# Substitutions in a minibinder against a Nonlabens lipocalin-like protein

The target is a lipocalin-like domain-containing protein from Nonlabens.

Target sequence: MKKITLLSFAIMSLFLFSCTEEDDDNGTTDPNELTMANFVGTYDVIAVNTSGSETDTFDGMTRTETFTQVGSDFNNVTFTFTDNGRVSTTGSFTTTTDYKDEGFEYTEVETNTLDLDGRYSLDGNSLILSENDGAITTIDNFSSEGFDLLFEINDIEDDYSFQAQGTYTLVRQ

Starting binder: EETPFVKVRDEDGKLKGMYTAKIKKVAKDKLEATFIFEDGDVKATIIANENGGYEYDPDEDSEEVDLVIESFVEKFYDKFFNQ

Predicted complex (target, then binder):
């Protein structure tokens, strides 16, 4: 299940680098511009949509399983981004995952939490997380009302690969 | 007849085995299963009980067979018995 849970981040804060950037841009008045000042705050998660695949090889046998996943029953699911570079999450939601493996299909329904508590920074549209477990996260469609958090996971080992991509839909509180 | 793969993992989640199964649903609460092992196939009847329990009767009884059948049921009980 760890491999299907999409933003499972281990929090290993051995070194806390608190770098507060005091870059003051008093000239911007566009609330839809992706800036640190506009980004900070709390957002509700209203949708999760993911797809991907998992490949296992054992004793010369290789099997690939594809999936699609949809979130529902969001119970106060939030991301909070602070002005001092910390991110945390709350709440729980249901995921329904449909798997396919050479015409064999099945569905899993699970209750999930995001379990994120760490540091973040912005580099253009990239959301950089201190502990991301191999995920690449990108901000898309930012506005004063919210944004899409795109993620991509690629975990490749000798006899195993996992690839996933998806979107959290975030709406500012 | 459906052909799922059964993955057996240890307590750390490491893959210990991967097995082909052939599953035929013969009644609402009953499967006839064949599990493919390197040194021979094992057939089992798997019967769902009330409250999500189950019973099985393999034609070869071993710890490996038990692990494979239990891993199969743990993963696919809802698929086969709860629609």
């Amino acid at each position: 299940m760890k491999k299907i849970t999409l933003l499972s981040f281990a929090i290993m804060s051995l070194f806390l680098f608190s770098c507060t950037e005091e870059d003051d841009d008093n000239g911007t008045t566009d609330p839809n511009e992706l800036t640190m000042a506009n980004f900070v705050g709390t957002y509700d998660v209203i949708a999760v949509n993911t797809s991907g695949s998992e490949t296992d090889t054992f004793d010369g046998m290789t099997r690939t399983e594809t999936f699609t996943q949809v979130g529902s029953d969001f119970n106060n699911v939030t991301f909070t981004f602070t002005d001092n570079g910390r991110v945390s999450t709350t709440g729980s939601f249901t995921t329904t995952t449909d798997y396919k493996d050479e015409g064999f299909e099945y569905t899993e329904v699970e209750t999930n939490t995001l379990d994120l508590d760490g540091r973040y920074s912005l580099d253009g549209n990239s959301l950089i997380l201190s502990e991301n477990d191999g995920a690449i996260t990108t901000i898309d469609n930012f506005s004063s009302e919210g944004f899409d958090l795109l993620f991509e996971i690629n975990d490749i080992e000798d006899d195993y690969s996992f690839q996933a991509q998806g979107t959290y839909t975030l709406v500012r509180q | 007849e459906e052909t799922p793969f059964v993955k057996v993992r240890d307590e750390d989640g490491k893959l210990k085995g991967m097995y082909t199964a052939k599953i035929k649903k013969v009644a609402k609460d009953k499967l006839e299963a064949t599990f493919i092992f390197e040194d021979g196939d094992v057939k089992a009847t798997i019967i769902a009980n009330e409250n999500g329990g189950y019973e099985y009767d393999p034609d070869e009884d071993s710890e490996e067979v038990d692990l494979v059948i239990e891993s199969f049921v743990e993963k696919f009980y809802d698929k086969f018995f709860n629609q």

All structures and binding outcomes here are computed predictions, not measurements.

## E2L/K79R

Binder loop residue E2 rests against target F104, while helix residue K79 lies along target F104 and Y106 and hydrogen-bonds to the E105 backbone. With E2L/K79R in place, predicted binding is about the same as for the parent sequence, which stays. Both replacements keep those contacts, arginine being another long hydrogen-bond donor. Binder K75 loses its salt bridge to target E108 at no evident net cost.

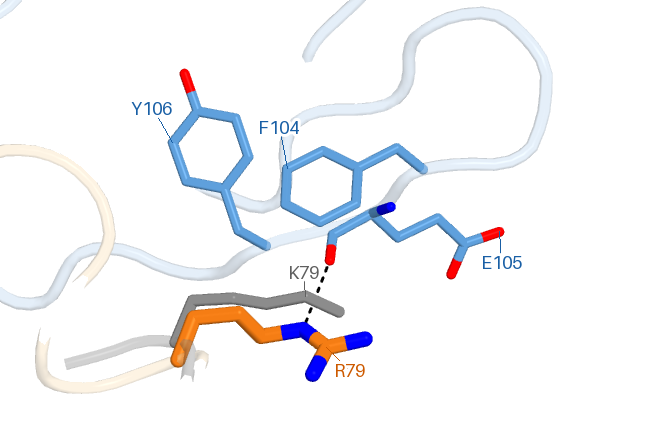
K79R beside target F104, E105 and Y106, with the old side chain gray, the new one orange and target residues blue. Here and below, any dashes link polar atoms that lie close in one sampled model; the text goes by what most predictions agree on, which may be fewer bonds.

## T3K/E50D

Neither T3 nor E50, both in binder loops, touches the target consistently. Swap in T3K/E50D and the design ends up a stronger predicted binder, becoming the parent sequence. K3 only grazes target F104 and D50 makes no lasting contact, so the contacts do not explain the gain.

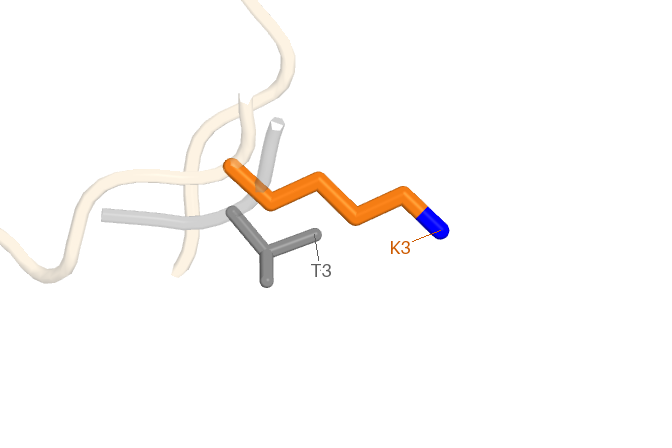
T3K, with no target residue close enough to draw.

## F5W/F76W/K79H

F5, on the binder's first strand, meets target M61 and R63; helix residues F76 and K79 cover target F104 and Y106. Given F5W/F76W/K79H, the mutant is expected to fall short of the parent sequence in binding. All three keep their packing partners, but H79 lacks the hydrogen bond to target E105. That loss or the tryptophans' bulk could be responsible.

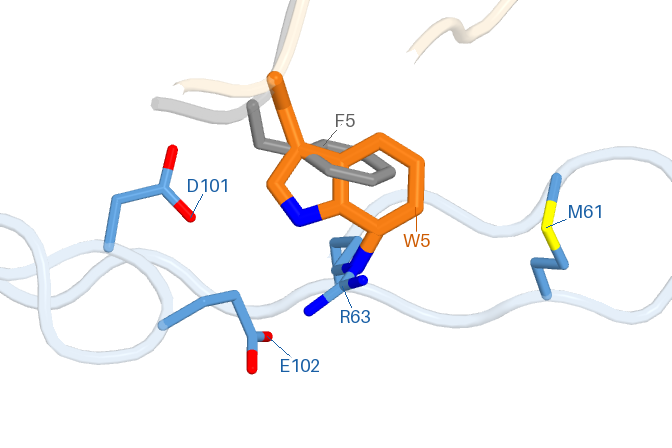
F5W near target M61, R63, D101 and E102.

## F76L/K79Y

Binder F76 and K79 share the target's F104/Y106 patch, with K79 also reaching the E105 backbone. If I had to sum up the prediction for F76L/K79Y in a word, it would be worse. Both still touch the patch, but the E105 hydrogen bond goes, and leucine offers no ring, either of which may matter. Binder K75 trades target E108 for E65, and binder R9 pairs with target E54.

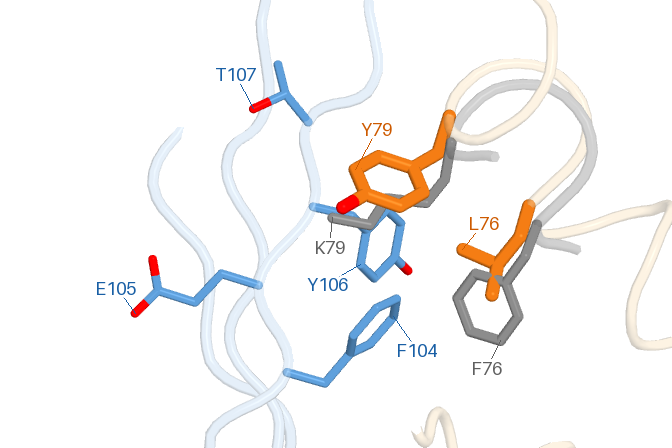
F76L and K79Y beside target F104, E105, Y106 and T107.

## P4L/M18I/K79R

Binder P4 and K79 both contact target F104, while M18, on the second strand, spans target D56, F58, M61 and R63. Here P4L/M18I/K79R greatly diminishes predicted binding, leaving no reliable placement on the target. Since K79R was tolerated earlier, I suspect the loss of proline's rigidity or methionine's reach.

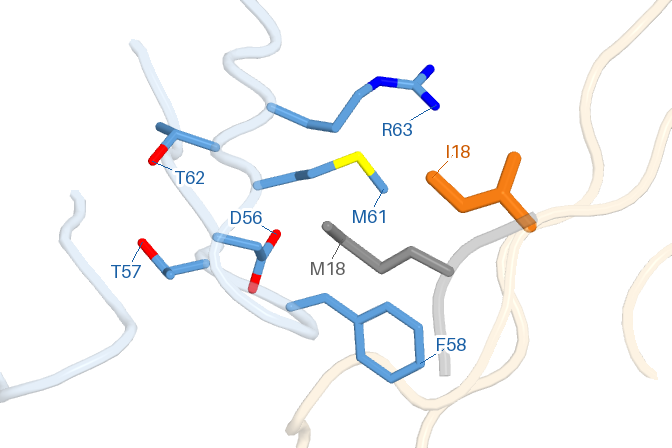
M18I among target D56, F58, M61 and R63.

## F5N/K16V

Binder F5 leans on target M61 and R63, and K16, on the second strand, just brushes target F58. F5N/K16V seems to help predicted binding greatly, and this mutant becomes the parent sequence. N5 keeps only R63 and V16 remains peripheral, so no new contact accounts for it. Valine favors strands and may steady the one carrying M18, but the two substitutions cannot be separated.

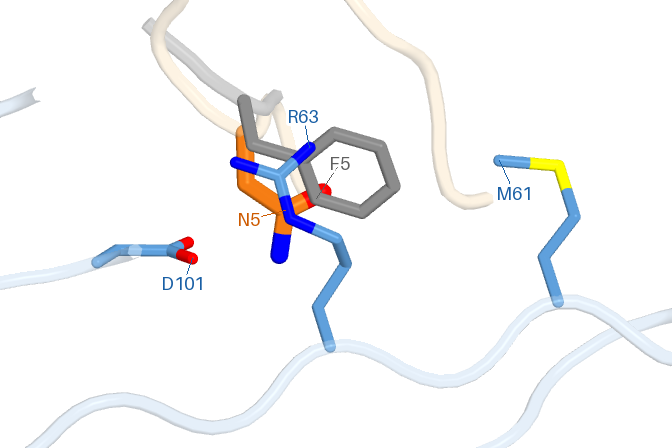
F5N near target M61, R63 and D101.

## N5R/V16K/M18I

Binder N5 touches target R63, V16 skims F58, and M18 reaches across D56, F58, M61, T62 and R63. With N5R/V16K/M18I in place, predicted binding is far weaker than for the parent sequence. R5 gains a salt bridge to target D101 and a hydrogen bond to the T64 backbone, but brings positive charge close to R63. K16 stays peripheral, and I18 retains only F58. Charge repulsion and lost packing plausibly outweigh the new bonds.

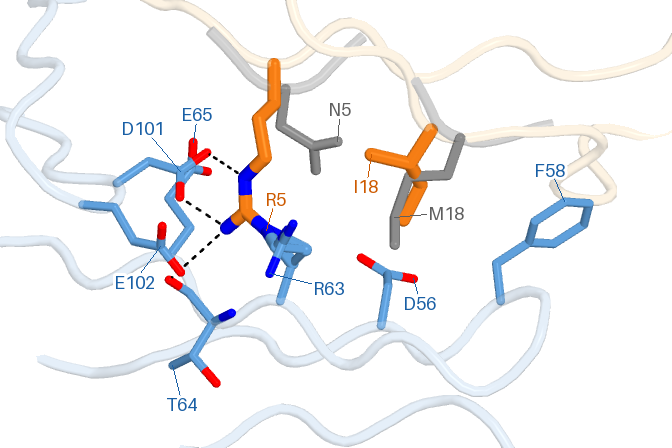
N5R and M18I with target D56, F58, R63, T64 and D101.

## L15Y/Q83T

Binder loop residue L15 sits against target D56 and F58, and the terminal Q83 grazes target T107. Swap in L15Y/Q83T and the design ends up a much weaker predicted binder, with no dependable docking. Position 15 is more involved in the interface, so a poor fit for tyrosine is the likelier cause.

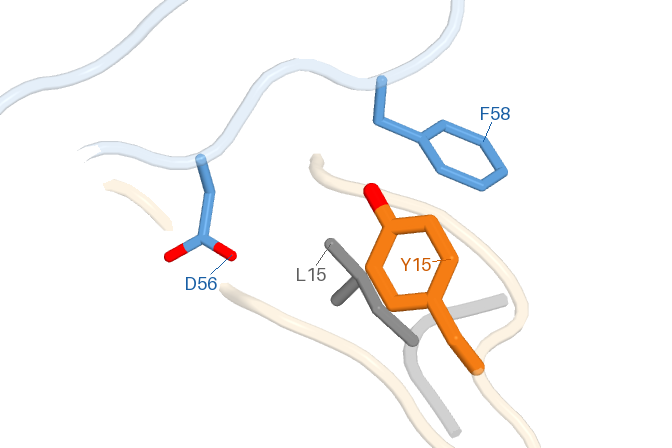
L15Y beside target D56 and F58, with the mutant laid onto the parent's pose.

## F76E/F80L

On the binder helix, F76 meets target F104 and Y106, and F80 adds to the F104 contact. Given F76E/F80L, the mutant is expected to fall far short of the parent sequence in binding. No convincing complex emerges, probably because two rings are removed and a carboxylate is set against an aromatic surface.

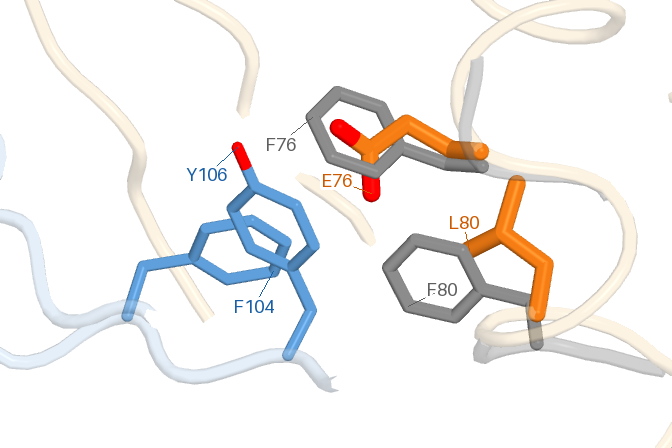
F76E and F80L near target F104 and Y106, with the mutant laid onto the parent's pose.

## L15Y/T20S/K79Y

Binder L15 contacts target D56 and F58, T20 on the second strand brushes M61 and R63, and K79 engages F104, E105 and Y106. I would sum up the prediction for L15Y/T20S/K79Y as much worse. Y15 adds target T57, but S20 loses contact and Y79 keeps only Y106. Binder M18 also leaves D56 and F58, perhaps displaced by Y15, and N5 leaves R63. New bonds from binder R9 to D56, and from K75 to E65 and Y106, apparently cannot compensate.

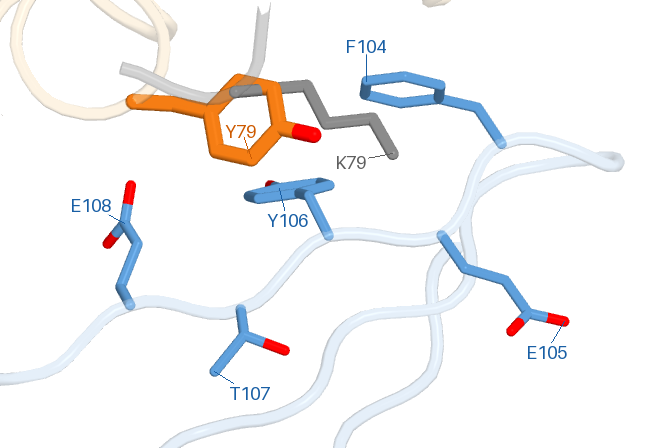
K79Y beside target F104, E105, Y106, T107 and E108.

## N5Y/T20P/P58A

Binder N5 rests on target R63, T20 lightly touches M61 and R63, and binder P58, on the fifth strand, has no consistent target contact. Here N5Y/T20P/P58A enhances predicted binding, and all three pass into the parent sequence. Y5 both lies against R63 and hydrogen-bonds to it, P20 settles against M61, and binder R9 gains a salt bridge to target D56. A58 makes no lasting contact. A polar ring suits arginine and a nonpolar one suits methionine, though neither substitution is tested alone.

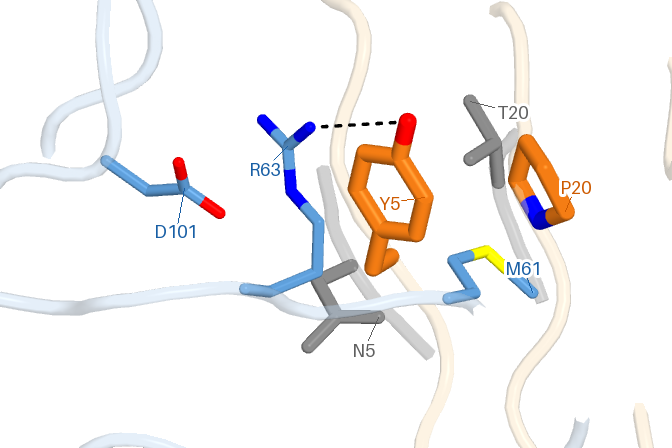
N5Y and T20P near target M61, R63 and D101.

## E2I/M18I

Binder E2 touches target F104, and M18 spans D56, F58, M61 and R63. E2I/M18I seems to hurt predicted binding badly, leaving the binder's position uncertain. Position 2 accepted leucine earlier, so suspicion again falls on I18, whose short, branched side chain probably cannot cover the same surface.

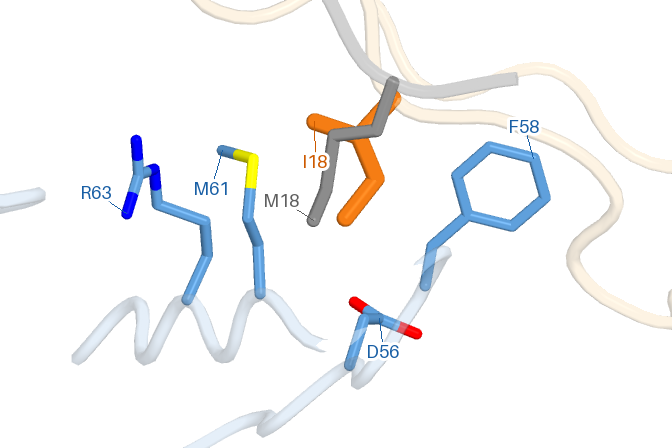
M18I among target D56, F58, M61 and R63.

## V16A/F76M

Binder V16 grazes target F58, and F76 sits against F104 and Y106. With V16A/F76M in place, predicted binding is weaker than for the parent sequence. The contact partners do not change, so the cause is unclear. Methionine may match the target's rings less well, or alanine may support the strand less.

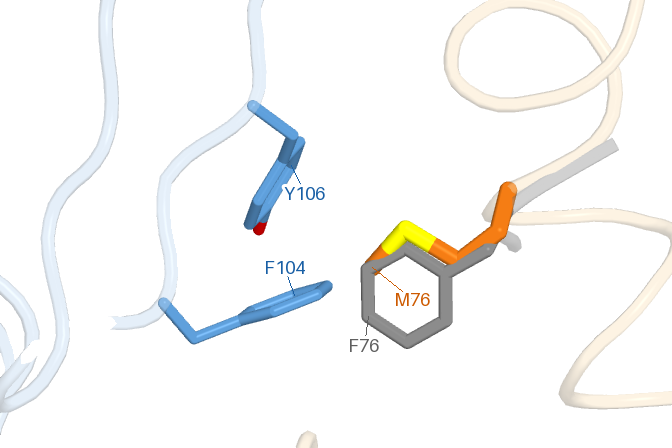
F76M beside target F104 and Y106.

## Y5D/K75E

Binder Y5 hydrogen-bonds to target R63, while helix residue K75 lies on target Y106 and pairs with E108. Swap in Y5D/K75E and the design ends up a far weaker predicted binder, without a trustworthy pose. The first mutant tolerated losing the E108 salt bridge, but glutamate could actively repel this acidic surface. Aspartate also gives up the ring against R63.

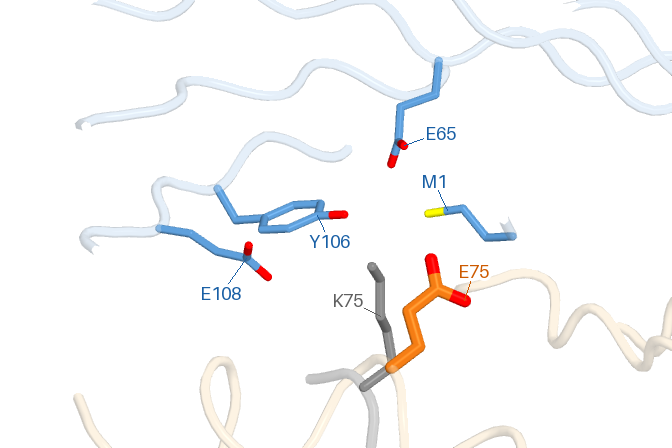
K75E near target M1, E65, Y106 and E108.

## V16K/F76R

Binder V16 sits at the edge of target F58, and F76 covers F104 and Y106. Given V16K/F76R, the mutant is expected to fall far below the parent sequence in binding, and it finds no reliable pose. A charge at the aromatic patch is a likely cause, though the return to K16 may contribute.

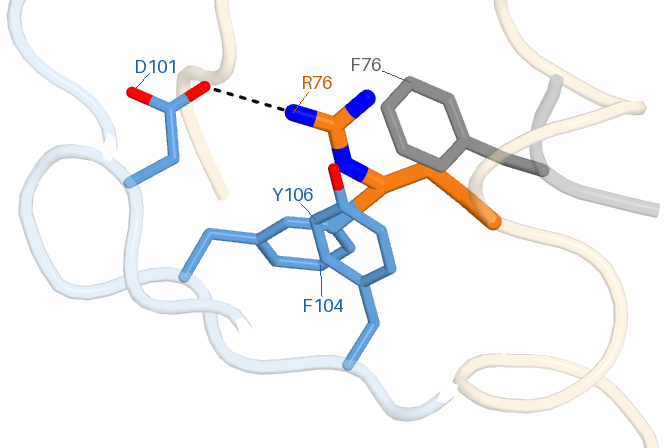
F76R near target D101, F104 and Y106.

## V16I/G17P/M18I

On the binder's second strand, V16 and G17 skim target F58, while M18 contacts D56, F58, M61 and R63. My summary of the prediction for V16I/G17P/M18I is much worse, with no credible docking. Proline removes a backbone NH and could distort the strand, compounding the loss of methionine.

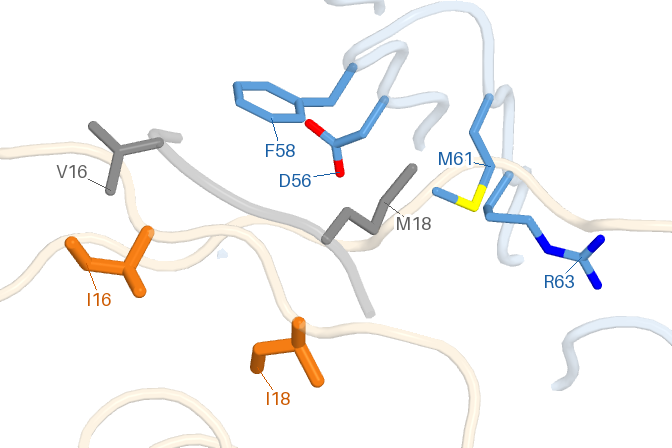
V16I and M18I near target D56, F58, M61 and R63, with the mutant laid onto the parent's pose.

## The resulting design

The best design is the N5Y/T20P/P58A mutant, which differs from the start by T3K/E50D/F5Y/K16V/T20P/P58A in all. It is predicted to bind far better than the start, with a confidently modelled interface.

Final binder: EEKPYVKVRDEDGKLVGMYPAKIKKVAKDKLEATFIFEDGDVKATIIANDNGGYEYDADEDSEEVDLVIESFVEKFYDKFFNQ

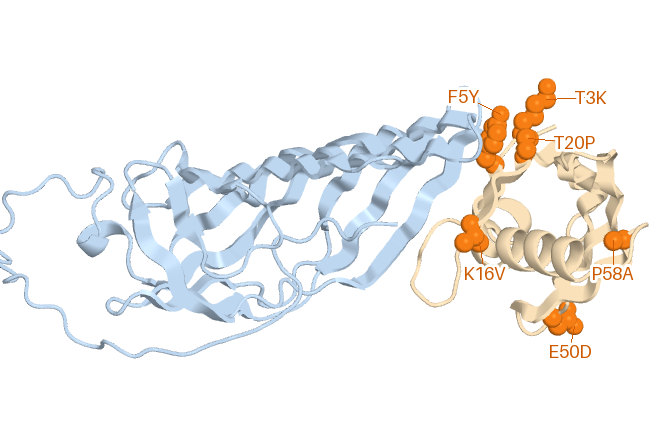
The final complex, with the target pale blue, the binder pale orange and side chains that differ from the start as orange spheres.

## What this target wants

The predictions favor covering two patches, although every mutant combines substitutions, so individual preferences remain inferences.

At target D56, F58, M61 and R63, they favor a long, flexible methionine at binder position 18, supported by L15, V16 and P20. Position 5 does well with a neutral hydrogen-bonding residue facing R63, either asparagine or, in the best design, tyrosine. Binder K7 and R9 complement the negative charge of target D56.

At target F104 and Y106, they favor keeping binder F76 and F80, with P4 alongside and a more tolerant position 2. Position 79 suits lysine or arginine, which reach the E105 backbone, and position 75 suits a positive charge near target E108.

The changes to avoid are M18I, L15Y, a charge at position 5, a ring at 79, an acid at 75 and replacement of F76, especially by a charged residue. Every mutant carrying one of these is predicted to bind worse than its parent sequence.